# Substitutions in a nanobody against an archaeal protein

Our target is the carboxypeptidase regulatory-like domain-containing protein from Candidatus Bathyarchaeota archaeon.

Here is its sequence: MIKIYGKVTDFEGNPIEGATVVIVSKEFEVLYQTFSDGDGKYNLNVNEGNYIALWACKDYAVKNLEYWAWNIPAYQDLEVNPRINGLEVYAINAWMPQGGLPSMQIYFRPMSLKRSREFTQRLGIGFPPSPDEIRNVSNNFSTIDIAPNLTKNEIEVIIDNQTVRVLEINKVKEAAGGNQSIYGYLIQTALPVNSKTSRNPGYSQIRIIITDRETGEKGEGCLFCKRIWEMNNWI

And here is the starting nanobody, numbered sequentially rather than by an antibody scheme: EVQLVESGGGLVQPGGSLTLSCAASGFTDRLYYAAWYRQAPGKKRELVAYIHSGGTALYMKSVKGRFTISRDNAKNSVYLQMNSLRAEDTAVYYCAAGFAGEGRDYWGQGTLVTVSS

Predicted complex (target, then binder):
């Protein structure tokens, strides 16, 4: 059995009691589950293996959106510390480009709870909207404009426990079906300093922490991936 | 004041079906999410199924393919369709939900499901 453990908090370090924490399969089945305690702590004992995600949430769409950590490498005890608030960082993909400046490219989609409410209010529909309500007003918008506006000052990227510099940031439209788009972000970061191999867990961990300066909301997402210095990058 | 009322529990034979319902009263705003939890005697409470406005449902592995969570926006109701019931599904089932305009989640009192010959 592998222990997956940690603490569910807000972005001020306050514990969140009674948050649901689950490990899911590729088919989005709940394989393991627990609740955070009065100190925000949780503990899961799982079989050794790779799992598609860890999910954590409390008070969904009332106070918070969801936390997701993808590609869980449960081959040794693993600490994961969900932080939840009004932003969600989802659909994280990362790669090292061939050639050019040694760097990491990261794509993610952010979502704001407050901007989502504001969006439906401007359309004259309720929150959360039904599919019928969205269809009834679909000709009144071309962009589902619920992402925060981020600059380098609102994004923190941590790779293998090192804060890395965000080199470039691009807000990008992504087709969402029909005539509609959403916003995502493509960022480029510096690489972490290659550290001693005595702490080689067999993976790299990427954490993306974002702040919406206009709404005050924060969010975090996590991706586990192949070790960065084991990727075929610029040589 | 928002209250959740579960119904549809009862005694059923193995292989049978039940539909649990969860209706909100005192509710003025839209459902953000709903979940069904269950607790068997001497066991910890466990999440059975979860669904939110974004649409993807999560299920326990042991119930996926047999149970379906759904919502009816017109009735502000949540359902758990339980098919191919087994003795190990015997538990008290609780509805939990979050609503727009509310500062907390709400829980029902629970409805007993007994799967027995």
């Amino acid at each position: 059995m592998i222990k997956i453990y940690g603490k569910v908090t807000d972005f001020e370090g306050n514990p969140i009691e009674g948050a649901t924490v689950v490990i899911v399969s590729k088919e989005f089945e709940v394989l393991y589950q627990t609740f955070s305690d009065g100190d925000g702590k949780y503990n899961l004992n799982v079989n050794e293996g790779n799992y598609i995600a860890l999910w954590a949430c409390k008070d969904y769409a009332v106070k918070n959106l969801e936390y997701w950590a993808w590609n869980i490498p449960a081959y040794q005890d693993l600490e994961v510390n969900p932080r939840i608030n009004g932003l969600e960082v989802y659909a994280i993909n990362a790669w090292m480009p061939q050639g050019g400046l040694p760097s990491m490219q990261i794509y993610f989609r952010p979502m704001s709870l407050k901007r989502s409410r504001e969006f439906t209010q401007r359309l004259g529909i309720g929150f959360p909207p039904s599919p019928d309500e969205i269809r009834n007003v679909s000709n009144n918008f071309s962009t589902i404009d619920i992402a925060p506006n981020l600059t380098k000052n609102e994004i923190e990227v941590i790779i293998d426990n090192q804060t890395v510099r965000v080199l470039e940031i691009n807000k990008v439209k992504e087709a969402a079906g029909g005539n509609q788009s959403i916003y995502g972000y493509l960022i480029q970061t510096a690489l972490p300093v290659n550290s001693k191999t005595s702490r080689n867990p067999g993976y790299s961990q990427i954490r993306i922490i974002i702040t919406d300066r206009e709404t005050g909301e924060k969010g975090e997402g996590c991706l586990f991936c192949k070790r960065i210095w084991e990727m075929n990058n610029w040589i | 004041e928002v209250q959740l009322v579960e119904s549809g529990g009862g005694l059923v034979q193995p292989g049978g079906s039940l539909t649990l319902s969860c209706a909100a009263s005192g509710f003025t705003d839209r459902l953000y999410y709903a979940a069904w939890y269950r607790q068997a005697p001497g066991k910890k409470r466990e999440l059975v199924a979860y669904i939110h406005s974004g649409g993807t449902a999560l299920y326990m592995k042991s119930v996926k393919g047999r149970f379906t969570i759904s919502r009816d926006n017109a009735k502000n109701s949540v359902y758990l369709q339980m098919n191919s019931l087994r003795a190990e599904d015997t538990a008290v089932y609780y509805c939990a939900a979050g609503f727009a305009g509310e500062g907390r989640d709400y829980w029902g009192q629970g409805t007993l499901v007994t799967v027995s010959s």

Every structure and binding effect we discuss is a computed prediction, and none has been measured.

## 1. S53E/G103W

We begin with a pair of substitutions. The binder's Ser53, in CDR2, rests against target Pro128, while its Gly103, in CDR3, only grazes target Val62 and Lys63.

There is reason to expect that S53E/G103W makes binding far weaker, so the starting design remains our incumbent, the design to beat. The mutant has no reliable predicted placement on the target. Either larger side chain might crowd the interface, but we cannot tell which is responsible.

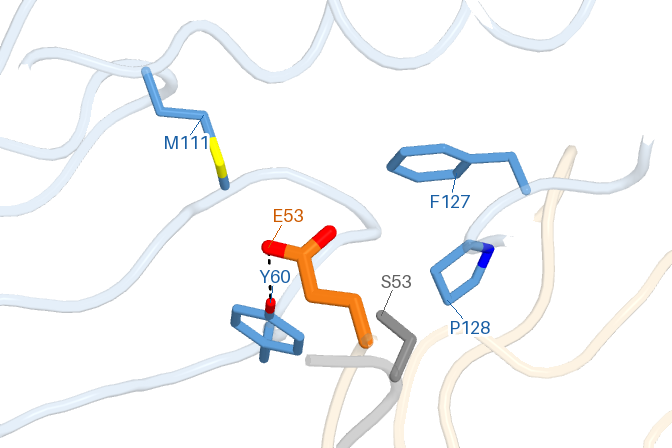
S53E near target Tyr60, Phe127 and Pro128, with the old side chain in gray, the new one in orange and target residues in blue. Only one of the repeated predictions is pictured each time, with dashes for its possible hydrogen bonds; the text follows the consensus of the predictions, so the two can differ.

## 2. Y32L

Now look at CDR1. The binder's Tyr32 lies against target Ala61, Val62, Phe127 and Pro128, and hydrogen bonds to target Arg117.

The Y32L change increases the binder's predicted affinity, and this mutant becomes the incumbent. Leucine keeps the contacts with Ala61, Val62 and Phe127 but gives up Pro128 and the hydrogen bond. Next door, binder Tyr33 gains contact with target Asp59. The patch around position 32 is largely nonpolar, so a smaller, purely hydrophobic side chain probably fits it more comfortably.

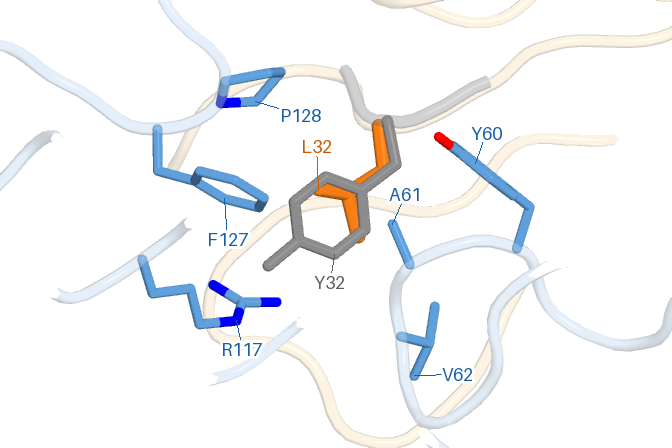
Y32L among target Ala61, Val62, Arg117 and Phe127.

## 3. R30N

The binder's Arg30, also in CDR1, lies along the target loop of Gly126, Phe127 and Pro128. It hydrogen bonds to the Pro128 backbone and forms a salt bridge with Glu133 on a target helix.

The R30N mutant is expected to bind far more weakly than the incumbent, so we keep arginine. No dependable bound arrangement emerges. Asparagine is short and neutral, and losing both reach and charge is a plausible cause.

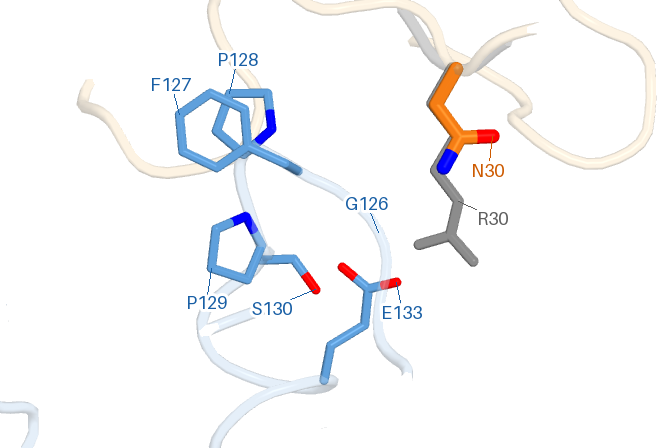
R30N beside target Gly126, Phe127, Pro128 and Glu133.

## 4. L32H

Back at binder position 32, leucine is in contact with target Ala61, Val62 and Phe127.

Once L32H is introduced, the nanobody is predicted to become a weaker binder, and leucine stays. Histidine touches the same residues, reaches target Pro128 and adds a hydrogen bond to the Ala61 backbone. Notice that extra contacts need not help. Burying a polar ring against this nonpolar patch may cost more than the hydrogen bond repays.

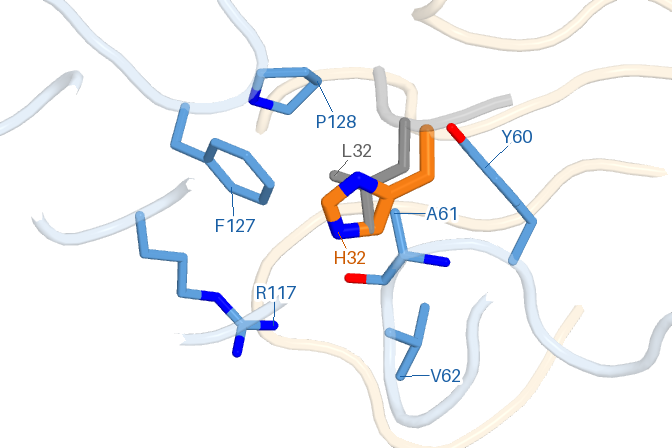
L32H with target Ala61, Val62, Phe127 and Pro128.

## 5. R30L

Here leucine replaces the binder's Arg30, which runs along the target's Gly126 to Pro128 loop and pairs with its Glu133.

The prediction for R30L places it far below the incumbent, which stands. We get no trustworthy complex to inspect. Leucine can neither form a salt bridge nor donate a side-chain hydrogen bond, which suggests that hydrophobic bulk alone cannot stand in for arginine.

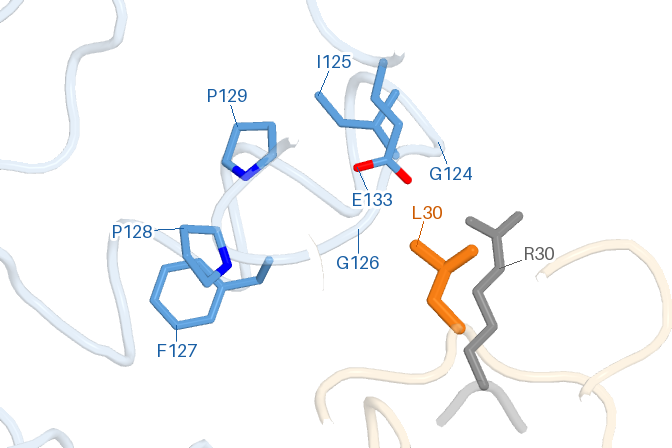
R30L beside target Gly126, Phe127, Pro128 and Glu133.

## 6. L31F/H52N

This mutant alters two binder loops. Leu31, in CDR1, just brushes target Pro128. His52, in CDR2, leans on target Tyr60 and hydrogen bonds to both Tyr60 and target Glu66.

When L31F/H52N is modeled, the complex is greatly stabilized, and we carry both substitutions forward. Phe31 still only brushes Pro128. Asn52 keeps the packing with Tyr60 and the bond to Glu66, though its own bond to Tyr60 is gone. Nearby, the backbone of binder Gly54 now hydrogen bonds to Tyr60, and binder Thr56 to Glu66. Farther away, binder Arg45 loses contact with target Phe35.

The smaller asparagine may let CDR2 settle into a better hydrogen bond network. Since the substitutions arrive together, however, we cannot credit either alone.

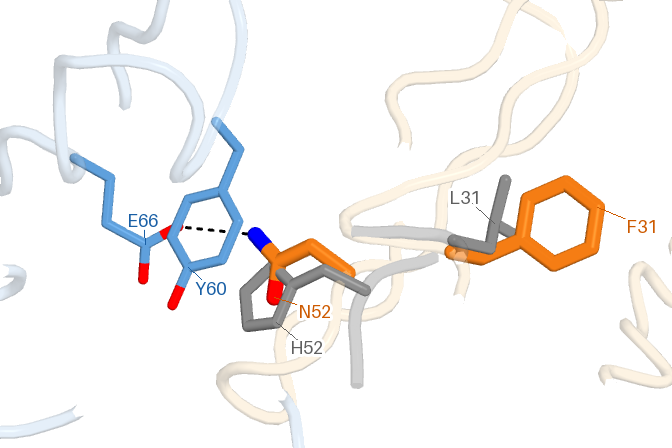
H52N and L31F, shown with target Tyr60 and Glu66.

## 7. R30D/S53T

Now the charge is reversed at binder Arg30, the partner of target Glu133 and the Gly126 to Pro128 loop. Binder Ser53, which also touches Pro128, gains a methyl group.

We have reason to expect that R30D/S53T weakens binding, and neither substitution is kept. Thr53 still rests on Pro128, but Asp30 hardly reaches it and loses arginine's other contacts. An acid cannot pair with Glu133, so position 30 is the likelier culprit, although this mutant does not isolate it.

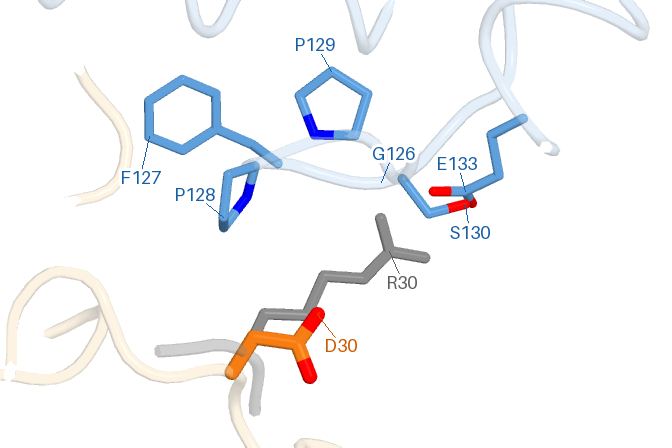
R30D near target Gly126, Phe127, Pro128 and Glu133.

## 8. L32Y/N52S

Tyrosine returns in place of binder Leu32, which contacts target Ala61, Val62 and Phe127. Serine replaces binder Asn52, which touches target Tyr60 and hydrogen bonds to target Glu66.

The L32Y/N52S change sharply decreases predicted affinity, so the incumbent holds. The mutant cannot be positioned on the target with any certainty. Tyrosine has already fared worse than leucine at 32, and serine may be too short to reach Glu66, but their shares of the loss are unknown.

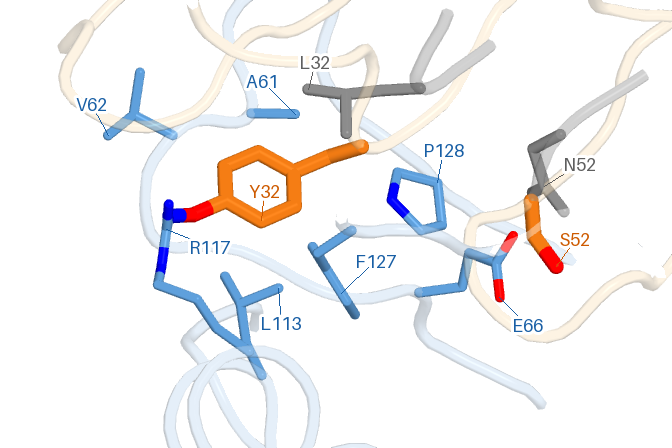
L32Y and N52S with target Ala61, Val62, Glu66 and Phe127.

## 9. R30I

Isoleucine, branched and nonpolar, takes the place of binder Arg30, with its salt bridge to target Glu133 and its hold on the target's Gly126 to Pro128 loop.

R30I is predicted to show far weaker binding than the incumbent, and we set it aside. Ile30 retains only the packing against Pro128. As with leucine, the likely lesson is that touching the proline cannot make up for arginine's polar interactions.

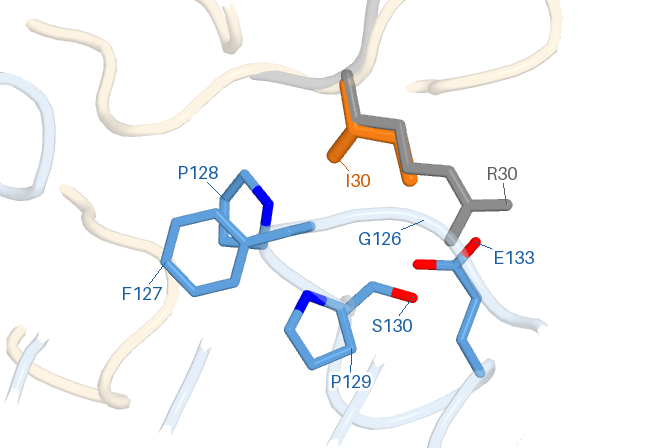
R30I alongside target Gly126, Phe127, Pro128 and Glu133.

## 10. L32D

What about a charge at binder position 32, where leucine meets target Ala61, Val62 and Phe127?

With L32D in place, the nanobody becomes a weaker binder in the prediction, so we retain leucine. Asp32 contacts only Ala61, and binder Tyr33 comes away from target Asp59. A short, charged side chain probably covers this hydrophobic surface poorly and is costly to remove from water.

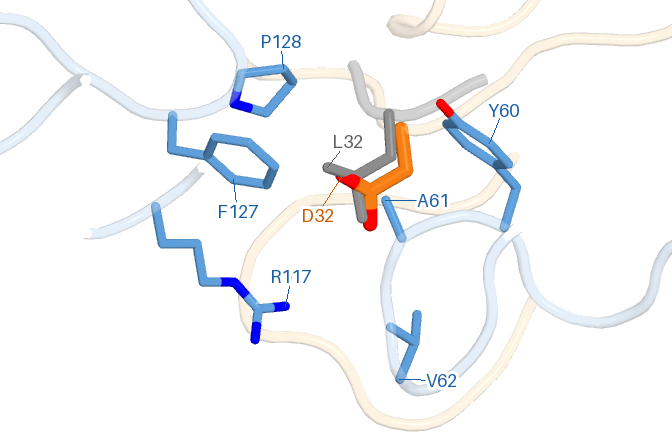
L32D facing target Ala61, Val62 and Phe127.

## 11. G54Y/G103A

Two binder glycines now acquire side chains. Gly54, in CDR2, hydrogen bonds through its backbone to target Tyr60, and Gly103, in CDR3, skims target Val62.

Modeling G54Y/G103A against the target places it below the incumbent, and both glycines stay. Tyr54 packs against target Tyr60 and Met111 and hydrogen bonds to target Ser116, while Ala103 still only skims Val62. The backbone bond to Tyr60 disappears, target Glu66 trades binder Thr56 for binder Tyr50 as a partner, and binder Tyr33 loses target Asp59. The bulky ring may disturb the CDR2 network, though the alanine could also contribute.

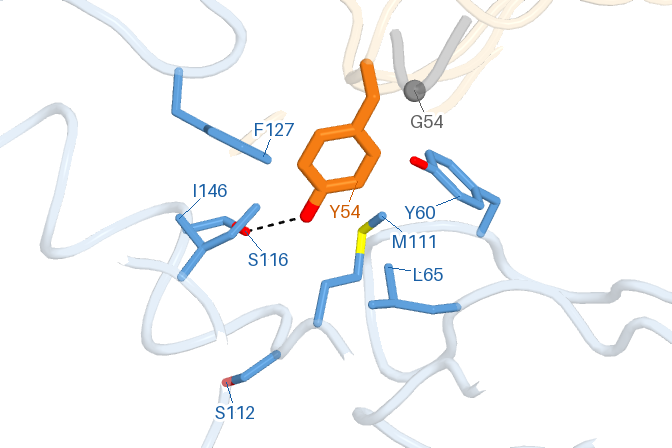
G54Y near target Tyr60, Met111 and Ser116.

## 12. R30N

We meet R30N again, now in a binder carrying Phe31 and Asn52. Its Arg30 still lies along target Gly126 to Pro128, bonds to the Pro128 backbone and pairs with target Glu133.

When R30N is modeled here, the complex is destabilized, and arginine remains. This time we can inspect the contacts. Asn30 keeps both the packing and the backbone hydrogen bond at Pro128, but loses Gly126, Phe127 and the salt bridge. That suggests arginine's length and charge matter beyond its ability to donate a hydrogen bond.

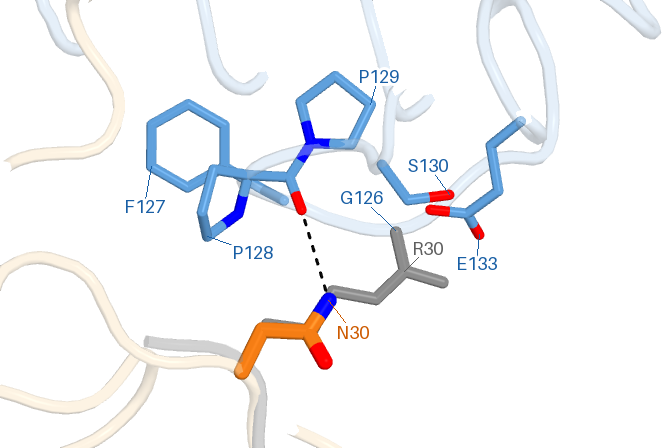
R30N with target Gly126, Phe127, Pro128 and Glu133.

## 13. T56W

The binder's Thr56, in CDR2, hydrogen bonds to target Glu66. This substitution puts tryptophan there.

There is reason to expect that T56W makes binding much weaker, so threonine is kept. Trp56 lies against target Phe28 and Trp68, binder Leu58 reaches target Val30, and the backbone of binder Gly103 bonds to target Lys63. But Glu66 loses its bonds to binder positions 52 and 56, and target Tyr60 loses its bond to binder Gly54. The polar network appears to be worth more than the new aromatic packing.

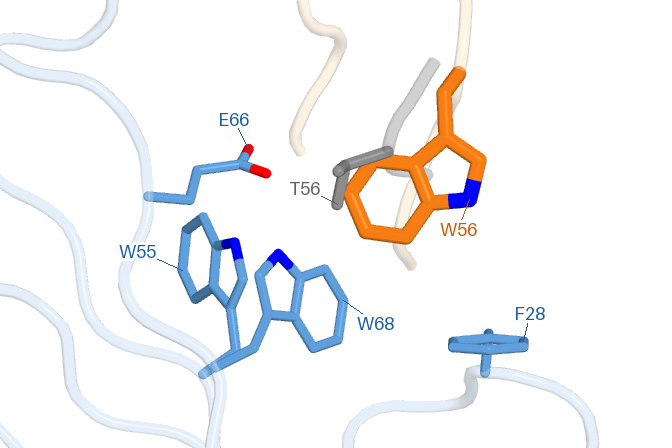
T56W among target Phe28, Trp55, Glu66 and Trp68.

## 14. D105E

In CDR3, the binder's Asp105 sits close to another negative charge, target Asp59. Glutamate lengthens the side chain by one carbon.

The D105E change increases computed affinity, giving us a new incumbent. Glu105 is still near Asp59, while binder Arg30 gains a hydrogen bond to the backbone of target Gly126. A more flexible side chain might ease the repulsion, but the local contacts do not explain the gain.

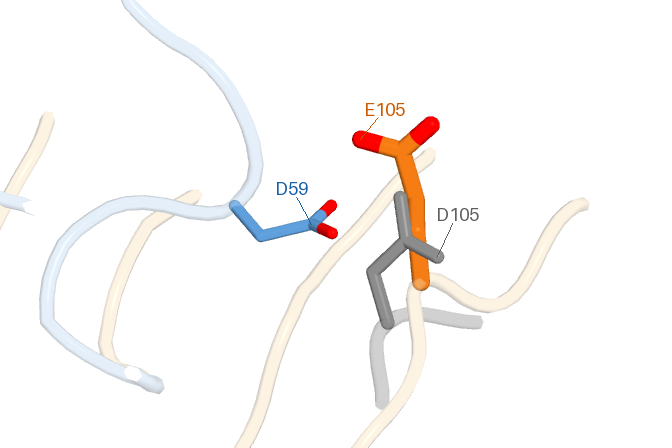
D105E next to target Asp59.

## 15. Y50W/E105K

Tryptophan replaces binder Tyr50, which rests against target Trp55 from CDR2. Lysine replaces binder Glu105, the neighbor of target Asp59.

Y50W/E105K is expected to bind far more weakly than the incumbent, and neither substitution is adopted. No convincing binding geometry is predicted. On charge alone, lysine ought to suit Asp59, so we might suspect that the larger ring crowds Trp55. Without the single mutants, that remains a guess.

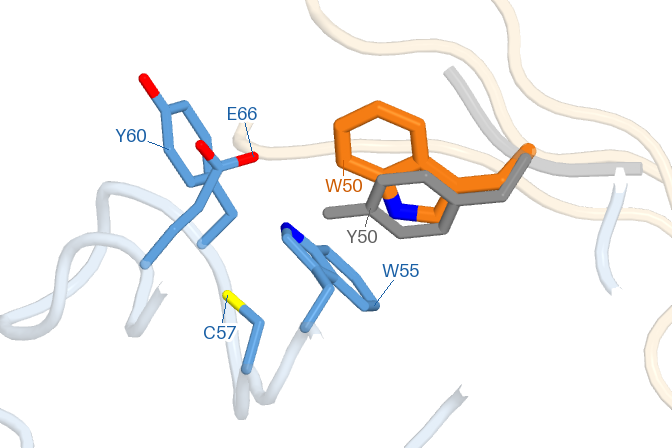
Y50W laid onto the earlier design's pose, with target Trp55, Cys57, Tyr60 and Glu66.

## What this target wants from a binder

The best design of the series carries L31F/Y32L/H52N/D105E. It is predicted to bind far better than the start, with a confidently modeled interface.

Here is its sequence: EVQLVESGGGLVQPGGSLTLSCAASGFTDRFLYAAWYRQAPGKKRELVAYINSGGTALYMKSVKGRFTISRDNAKNSVYLQMNSLRAEDTAVYYCAAGFAGEGREYWGQGTLVTVSS

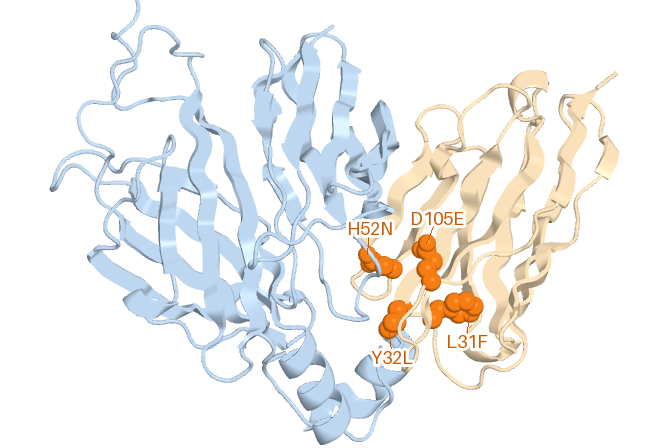
The whole final complex, with the target in pale blue, the binder in pale orange and the side chains that differ from the start as orange spheres.

So what should we take away? In CDR1, the predictions favor a long, positive arginine at position 30, reaching both the target's Pro128 loop and its Glu133. At position 32 they favor a medium-sized hydrophobic residue against target Ala61, Val62 and Phe127, with leucine ahead of tyrosine, histidine and aspartate.

In CDR2, they favor small residues that hydrogen bond to target Tyr60 and Glu66: Asn52, Gly54 and Thr56, with Asn52 supported only in the company of CDR1's Phe31. In CDR3, they prefer glutamate to aspartate at 105, for reasons that remain unclear.

The rest of the modeled interface persists from the start. Binder Tyr50 and Leu58 cover target Trp55, binder Tyr33 meets target Tyr60, and binder Tyr37 meets target Phe35. The backbones of binder Tyr59 and Lys61 bond to the target strand at Val30. None of these positions is tested on its own.

Finally, the predictions argue against shortening or neutralizing position 30, placing polar groups at 32, and adding bulk to CDR2, where the evidence is cleanest at 56. Against this target, they favor keeping the salt bridge and the CDR2 hydrogen bonds over trading them for new packing.